Student: Which surface of the target does the binder cover?

Tutor: The target is an Arm DNA-binding domain-containing protein from Alistipes indistinctus. A helical minibinder of 73 residues covers its strands and a neighbouring helix, where hydrophobic side chains lie among charged and polar ones. All structures and binding outcomes here are computed predictions, not assay measurements.

Student: The target sequence is: MKSTFRILFLARWELKKKNGKVPLCARITIDGERVKFSLKSEVTAKIWDPKSGRATVQTKEALQLNRYLDSIKGQMICTIIASRKLTKS

The starting binder, our first baseline, is: MSPREMIERAANNPEIMASMEPENRRFIRRLARRVRRGESARRIEEELRTRRGRAIYILIKAYFLHGHFSNNQ

Folding the sequences together gives this model.
């Protein structure tokens, strides 16, 4: 059976803090089912690009955040592959 | 860790539950109740094979596998 997976990282602008940080969440779509979950990360509002779902400057902070986001995506993909055994076993 | 163990642990994990939308928290709590009542692993796994159940299970498994408690920021 073919599975689909999409992920988009979102800033929760409605939860912007006084220090200018905005909490992040992820929206994943698995076989047409959307689920959102909160991340343990925040981003400076000015550096976030909502279209790409990434930080767009080349500061150490932004690069570290984007690497964390990449690791989340990779972790989700690996988990999806490992979870195919649930439907068979 | 078995799927039924994961569901039960997720329902008792405040970090996981706080990360979930209310609809998904209700799903997790309801399924954990079925586990506590002693429903078979097969029946629990049938629910987790539904489109929604699978999506929620994948989120939970990702949290446990990748150390959501590892805060290396």
């Amino acid at each position: 059976m073919k599975s689909t997976f999409r992920i988009l990282f979102l800033a929760r602008w409605e939860l912007k803090k006084k220090n200018g940080k905005v909490p992040l969440c992820a929206r994943i779509t698995i076989d047409g089912e959307r689920v959102k979950f909160s991340l343990k990360s925040e981003v400076t509002a000015k550096i976030w690009d909502p279209k790409s779902g990434r930080a767009t400057v080349q500061t150490k902070e932004a690069l570290q955040l984007n690497r964390y986001l990449d690791s989340i995506k990779g972790q989700m993909i690996c988990t999806i592959i490992a979870s195919r055994k649930l439907t068979k076993s | 860790m078995s799927p039924r163990e994961m569901i039960e642990r997720a329902a008792n994990n405040p970090e996981i539950m706080a990360s979930m939308e209310p609809e998904n928290r209700r799903f997790i709590r309801r399924l954990a109740r079925r586990v506590r009542r002693g429903e078979s692993a097969r029946r629990i796994e049938e629910e987790l094979r539904t489109r929604r159940g699978r999506a929620i299970y994948i989120l939970i498994k990702a949290y446990f596998l990748h150390g959501h408690f590892s805060n290396n920021q």

Take L48->I/K61->A/G67->K. Binder L48 rests on target L86 and K61 on target T79, while G67 has no steady partner. What happens to binding?

Tutor: It likely goes down sharply. No reliable bound arrangement emerges, so the responsible edit is unclear.

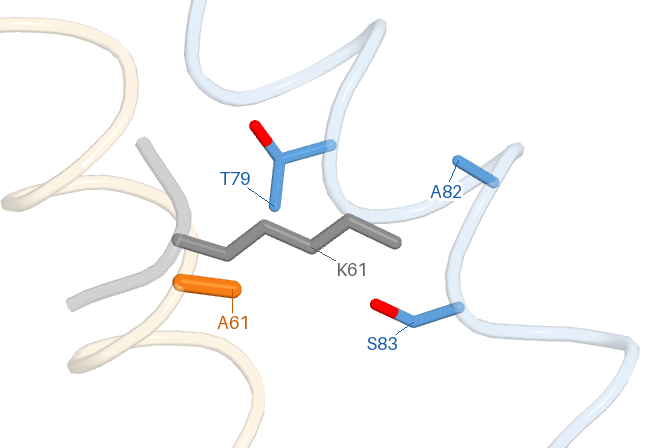
K61->A near target T79, A82 and S83, with the old side chain gray, the new one orange and target residues blue. Throughout, dashed lines are the polar contacts of just the one model drawn; the discussion ignores those that don't recur across predictions.

Student: In R52->L/R54->Y/N71->S, the original R52 grazes target E33, R54 forms a salt bridge with target D31, and N71 has no steady contact. How would you categorise it?

Tutor: Strongly affinity-reducing, by prediction, with no trustworthy placement. Tyrosine cannot replace arginine's charge beside target D31, which may contribute.

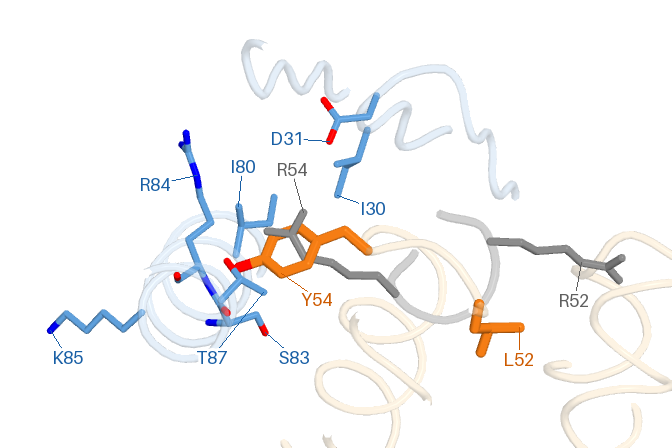
R54->Y and R52->L with target residues including I30, D31 and I80.

Student: Binder A55 touches target E33 and V35, L59 touches target V35, F37 and M76, and L65 brushes target T79. Is A55->Y/L59->M/L65->K stronger or weaker than the baseline?

Tutor: Much weaker, as modelled, and its position is unresolved. Tyrosine may be too bulky against the target's strands, though the other edits could matter too.

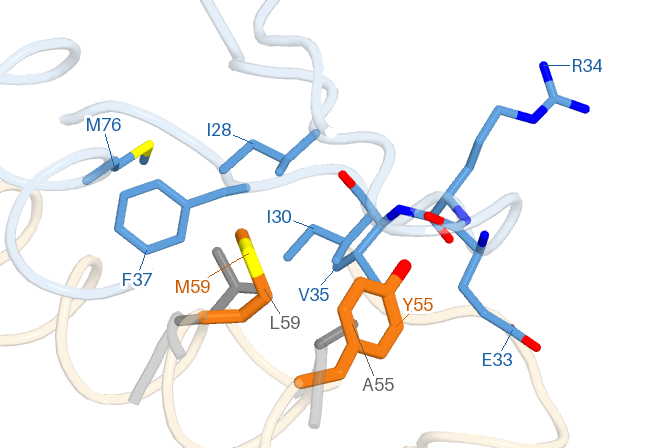
A55->Y and L59->M with target residues including E33, V35, F37 and M76.

Student: Beside L65, binder H66 lies on target Q75 and hydrogen-bonds to its backbone and to target T79. Is binding preserved, improved or reduced following L65->H/H66->L?

Tutor: Greatly reduced, in the prediction, with no dependable complex. Leucine's side chain cannot make those hydrogen bonds, but its effect cannot be separated from that of L65->H.

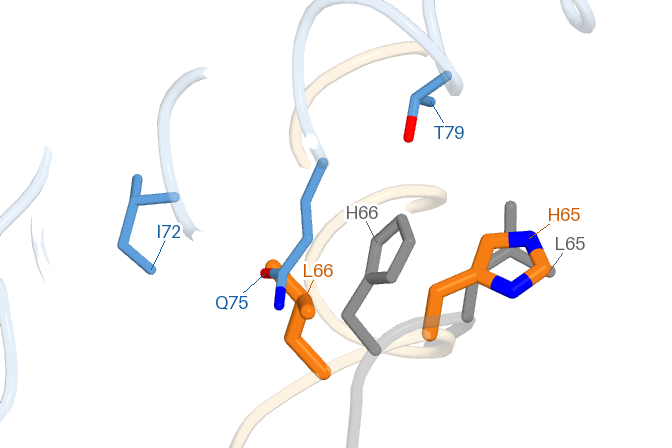
H66->L and L65->H laid onto the baseline's pose, with target I72, Q75 and T79.

Student: Binder E45 touches target L86, and I58 sits against target I30 and I80. Does E45->H/I58->L hold on as well as before?

Tutor: No, it is predicted to hold on less well. L58 keeps both partners and adds target M76 and T79, while binder K61 gains a hydrogen bond to target S83 and A62 reaches target M76. However, binder H45 and Y57 are both off target L86, which may outweigh those gains.

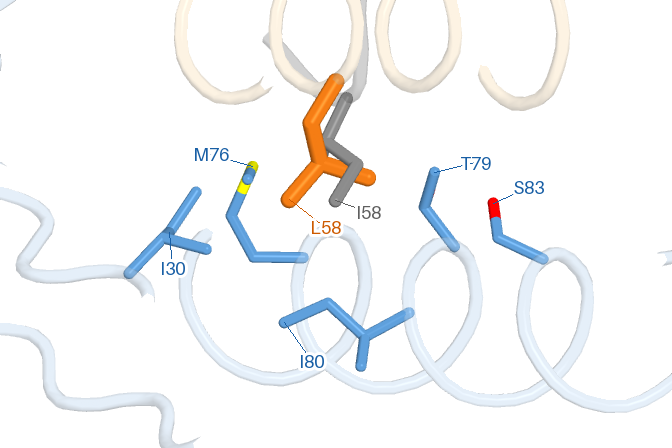
I58->L with target I30, M76, T79, I80 and S83.

Student: A basic question: what does P3->Q/R52->L/H66->W do to affinity? P3 and R52 only skim target L86 and E33 respectively, and H66 bonds to target Q75 and T79.

Tutor: It reduces predicted affinity greatly, leaving no clear binding mode. Tryptophan may be oversized here, although R52->L also appears in an earlier losing mutant.

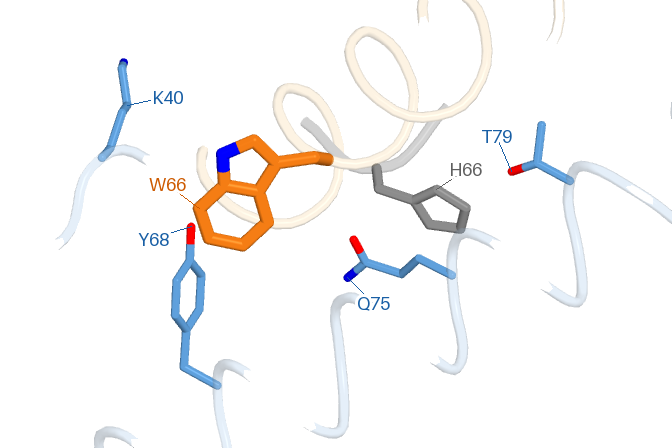
H66->W laid onto the baseline's pose, with target K40, Y68, Q75 and T79.

Student: Binder L48 leans on target L86, which R49 just reaches. What happens to binding with L48->H/R49->M?

Tutor: It likely drops a long way, and the binder cannot be placed reliably. Polar histidine may be a poor substitute in a contact between leucines.

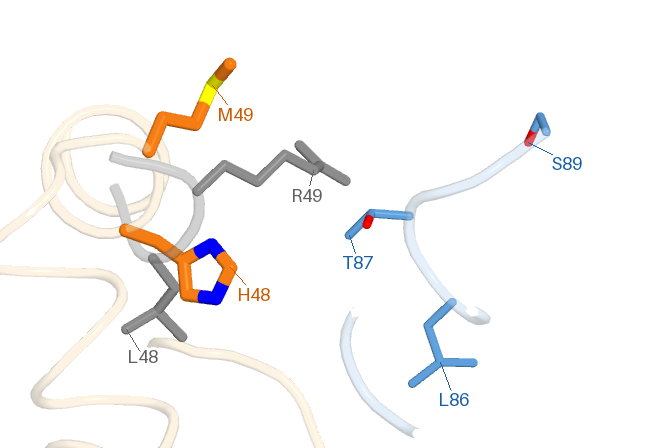
R49->M and L48->H with target L86, T87 and S89.

Student: Categorise E21->D/E45->L/L48->T. E21 lies against target K36, and E45 and L48 against target L86.

Tutor: Predicted to be strongly affinity-reducing. D21 keeps its partner, and binder S70 takes over from H68 against target K40. But L45, T48 and binder Y57 all miss target L86, again suggesting that covering this leucine matters.

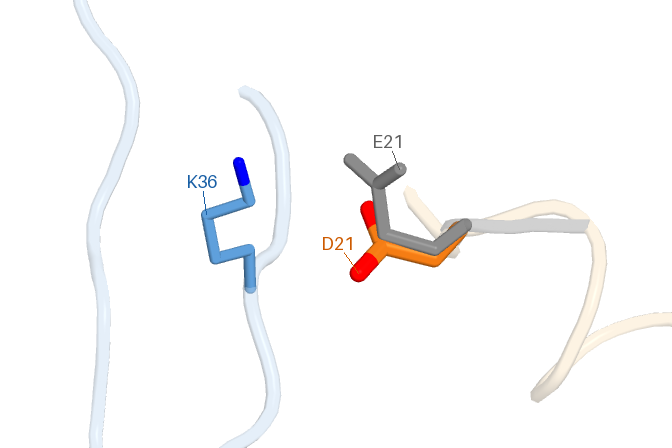
E21->D beside target K36.

Student: L48->M/R49->G/R51->H changes two neighbours of target L86, plus R51, which hydrogen-bonds to the backbone of target D31. Stronger or weaker?

Tutor: Far weaker by prediction, without a credible docking. Glycine may loosen the binder's helix, and histidine may fall short of target D31.

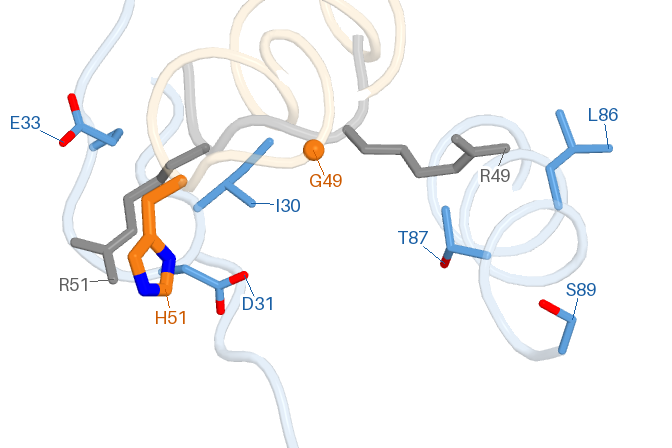
R51->H and R49->G with target residues including D31, E33 and L86.

Student: With E45 on target L86 and H66 bonded to target Q75 and T79, is binding preserved, improved or reduced following E45->Q/H66->N?

Tutor: Reduced, as computed. Q45 has no steady partner, N66 touches target Q75 but makes neither hydrogen bond, and binder A62 leaves target T79. The smaller asparagine may cover this helix less well.

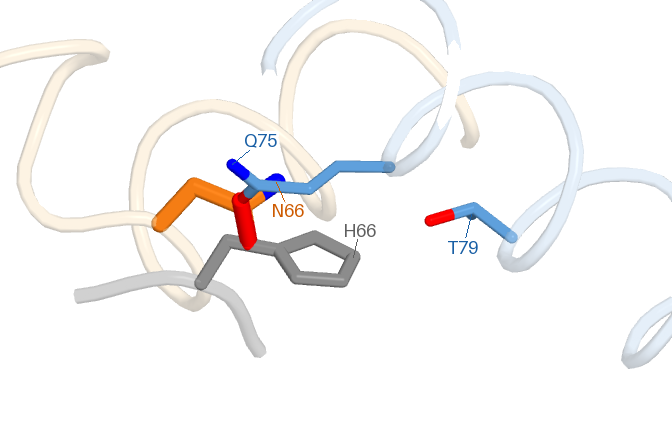
H66->N with target Q75 and T79.

Student: Binder N24 lightly touches target V35 and K36, as L65 does target T79. Does N24->F/L65->N still hold on as well?

Tutor: No, it is expected to hold on far less well, and no convincing complex forms. Those faint original contacts do not explain so large a loss.

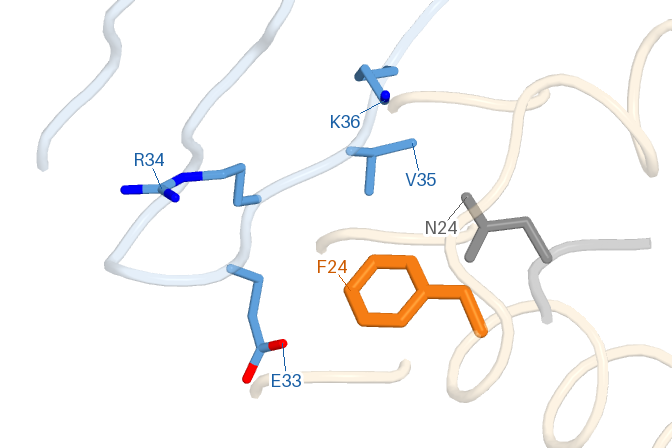
N24->F with target E33, R34, V35 and K36.

Student: What does S19->I/N24->D do to affinity? S19 shares a backbone hydrogen bond with target S38, and N24 grazes target V35 and K36.

Tutor: It raises predicted affinity, and this mutant becomes the baseline. I19 keeps the backbone bond and adds packing against target F37 and S38, while D24 stays marginal. Binder E45 loses target L86, and binder A55 and L59 lose target V35. Hydrophobic contact with the ring of target F37 plausibly drives the gain, though neither edit appears alone.

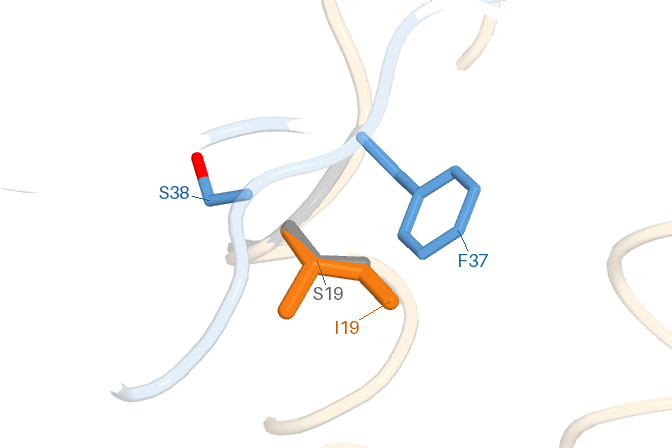
S19->I with target F37 and S38.

Student: Now binder H66 touches target Q75 and bonds to target T79, while H68 skims target Y68, I72 and Q75. What happens to binding with H66->F/H68->G?

Tutor: It likely goes up, and both edits join the baseline. F66 gives up the hydrogen bond but lies across target Q75 and C78, and the G68 backbone bonds to target K40. Phenylalanine may fit better than leucine, tryptophan or asparagine, or flexible glycine may let the loop settle. Every edit at position 66 has companions, so the credit stays uncertain.

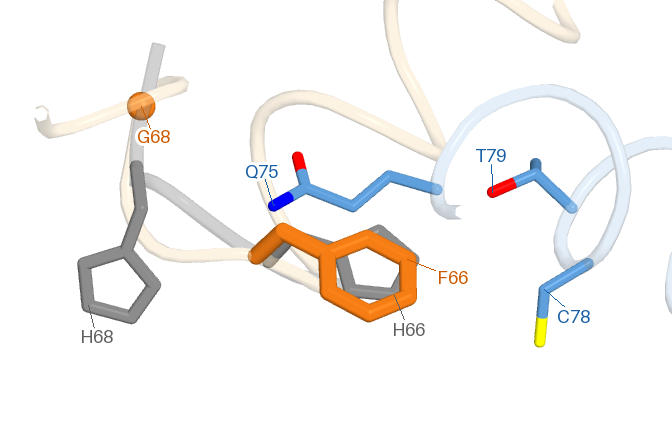
H66->F and H68->G with target Q75, C78 and T79.

Student: Categorise A55->L/L59->I/S70->N. In this baseline A55 contacts target I30 and E33, L59 contacts target F37, and S70 brushes target K40 and Y68.

Tutor: Affinity-enhancing, by prediction, so all three are carried forward. L55 spreads over target I28, I30, E33, R34 and V35, I59 meets target I28, V35 and F37, and N70 hydrogen-bonds to target K40. Binder R51 and R52 gain salt bridges to target E33, although I58 loses target I30. Branched aliphatic side chains seem to fill the space over the strands, where the earlier tyrosine may have been too large.

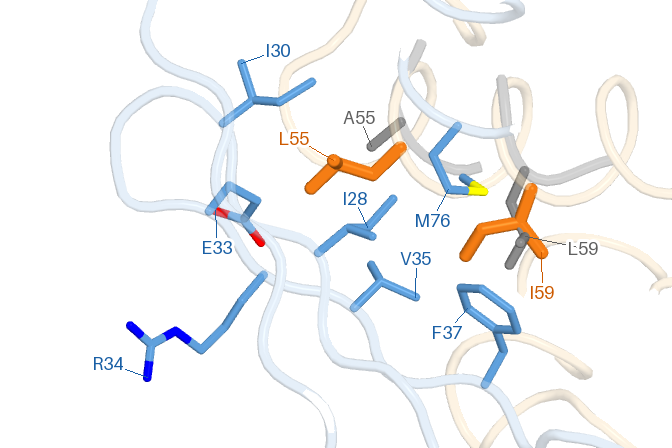
A55->L and L59->I with target residues including I28, I30, V35 and F37.

Student: Binder F69 nestles against target F37, I72 and M76, and its backbone bonds to target Y68. Binder Q73 touches target R67 and bonds to target S71 and the Y68 backbone. Is F69->L/Q73->S stronger or weaker?

Tutor: Much weaker, as modelled. L69 retains only target F37, S73 has no steady contact, and binder G68 and N70 lose their bonds to target K40. The smaller side chains probably leave the binder's tail poorly anchored.

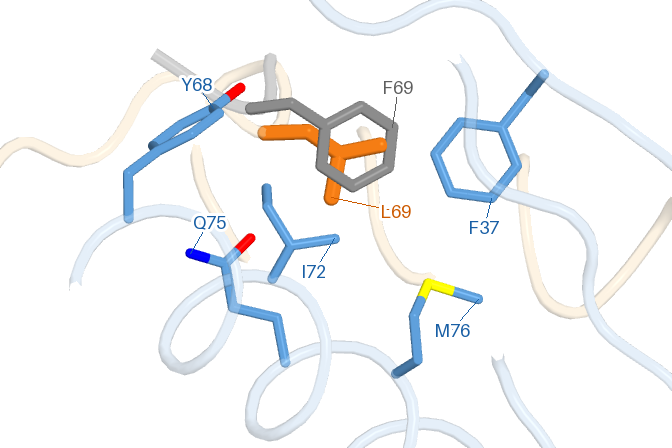
F69->L with target F37, Y68, I72, Q75 and M76.

Student: Binder I19 rests on target F37 and S38, and K61 on target T79. Is binding preserved, improved or reduced following I19->V/K61->V?

Tutor: Reduced, according to the prediction. V61 still touches target T79, and V19 keeps its packing and backbone bond with target S38 but misses F37. Valine, like the original serine, may be too short to reach that ring.

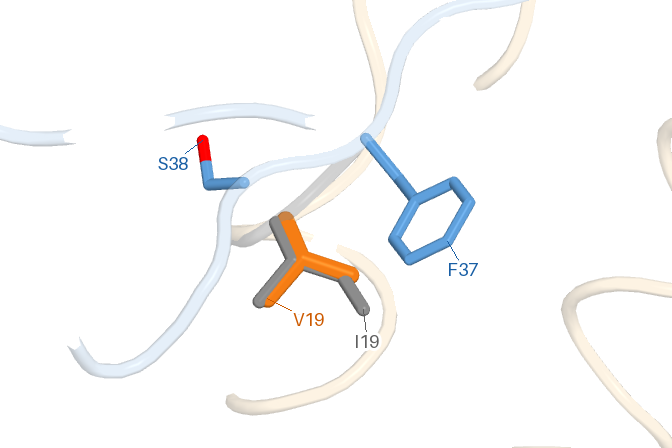
I19->V with target F37 and S38.

Student: Binder L55 covers target I28, I30 and E33 through V35, and F69 sits among target F37, I72 and M76. Does L55->F/F69->W hold on as well as before?

Tutor: No, its predicted hold is far poorer, with no reliable placement. Either larger ring could crowd its site, and crowding at position 55 would also fit the tyrosine mutant.

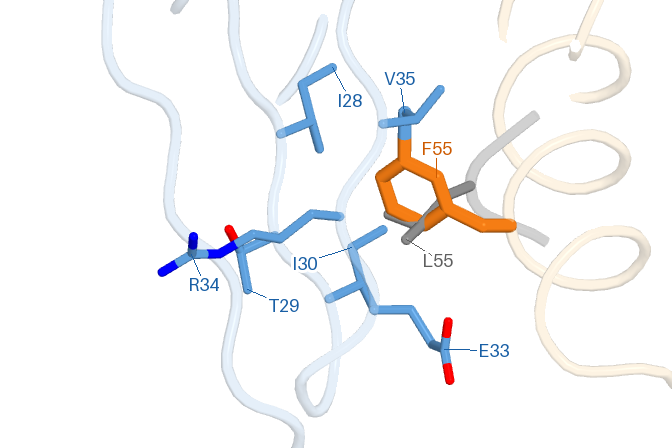
L55->F with target I28, T29, I30, E33, R34 and V35.

Student: Which design is best overall?

Tutor: The one carrying S19->I/N24->D/A55->L/L59->I/H66->F/H68->G/S70->N. It is predicted to bind far better than the start, with a confidently modelled interface.

Its sequence is: MSPREMIERAANNPEIMAIMEPEDRRFIRRLARRVRRGESARRIEEELRTRRGRLIYIIIKAYFLFGGFNNNQ

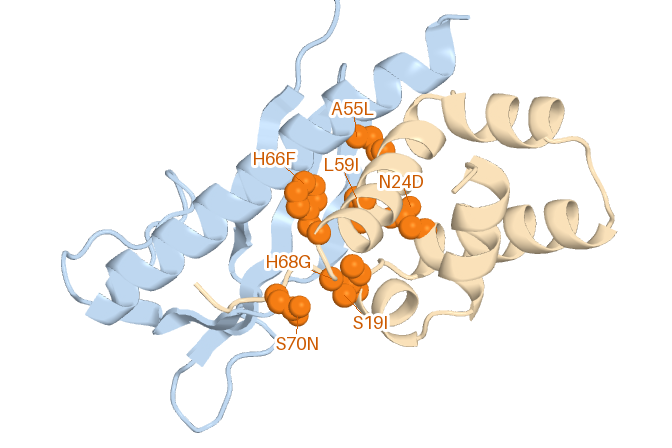
The whole final complex, with the target pale blue, the binder pale orange and side chains that differ from the start as orange spheres.

Student: What does this target want from a binder?

Tutor: The predictions favor closely fitted hydrophobic side chains at the centre. Binder I19 reaches target F37 while keeping its backbone bond to target S38, L55 and I59 cover the strands, and F69 sits among target F37, I72 and M76. Along the target's helix, they favor binder I58, A62 and F66, with Y57 on target L86.

Around the rim, they favor complementary polar groups: binder arginines 51, 52 and 54 facing target D31 and E33, binder E21 facing target R12, and binder E15, N70 and the G68 backbone meeting target K40. Binder Q73 ties the tail to target Y68 and S71.

Because the edits come in groups, the cautions are inferences. The predictions lean against aromatic rings at binder position 55, tryptophan at 66 or 69, smaller side chains at 19 or 69, replacing L48, and removing the arginines that face the target's acidic edge.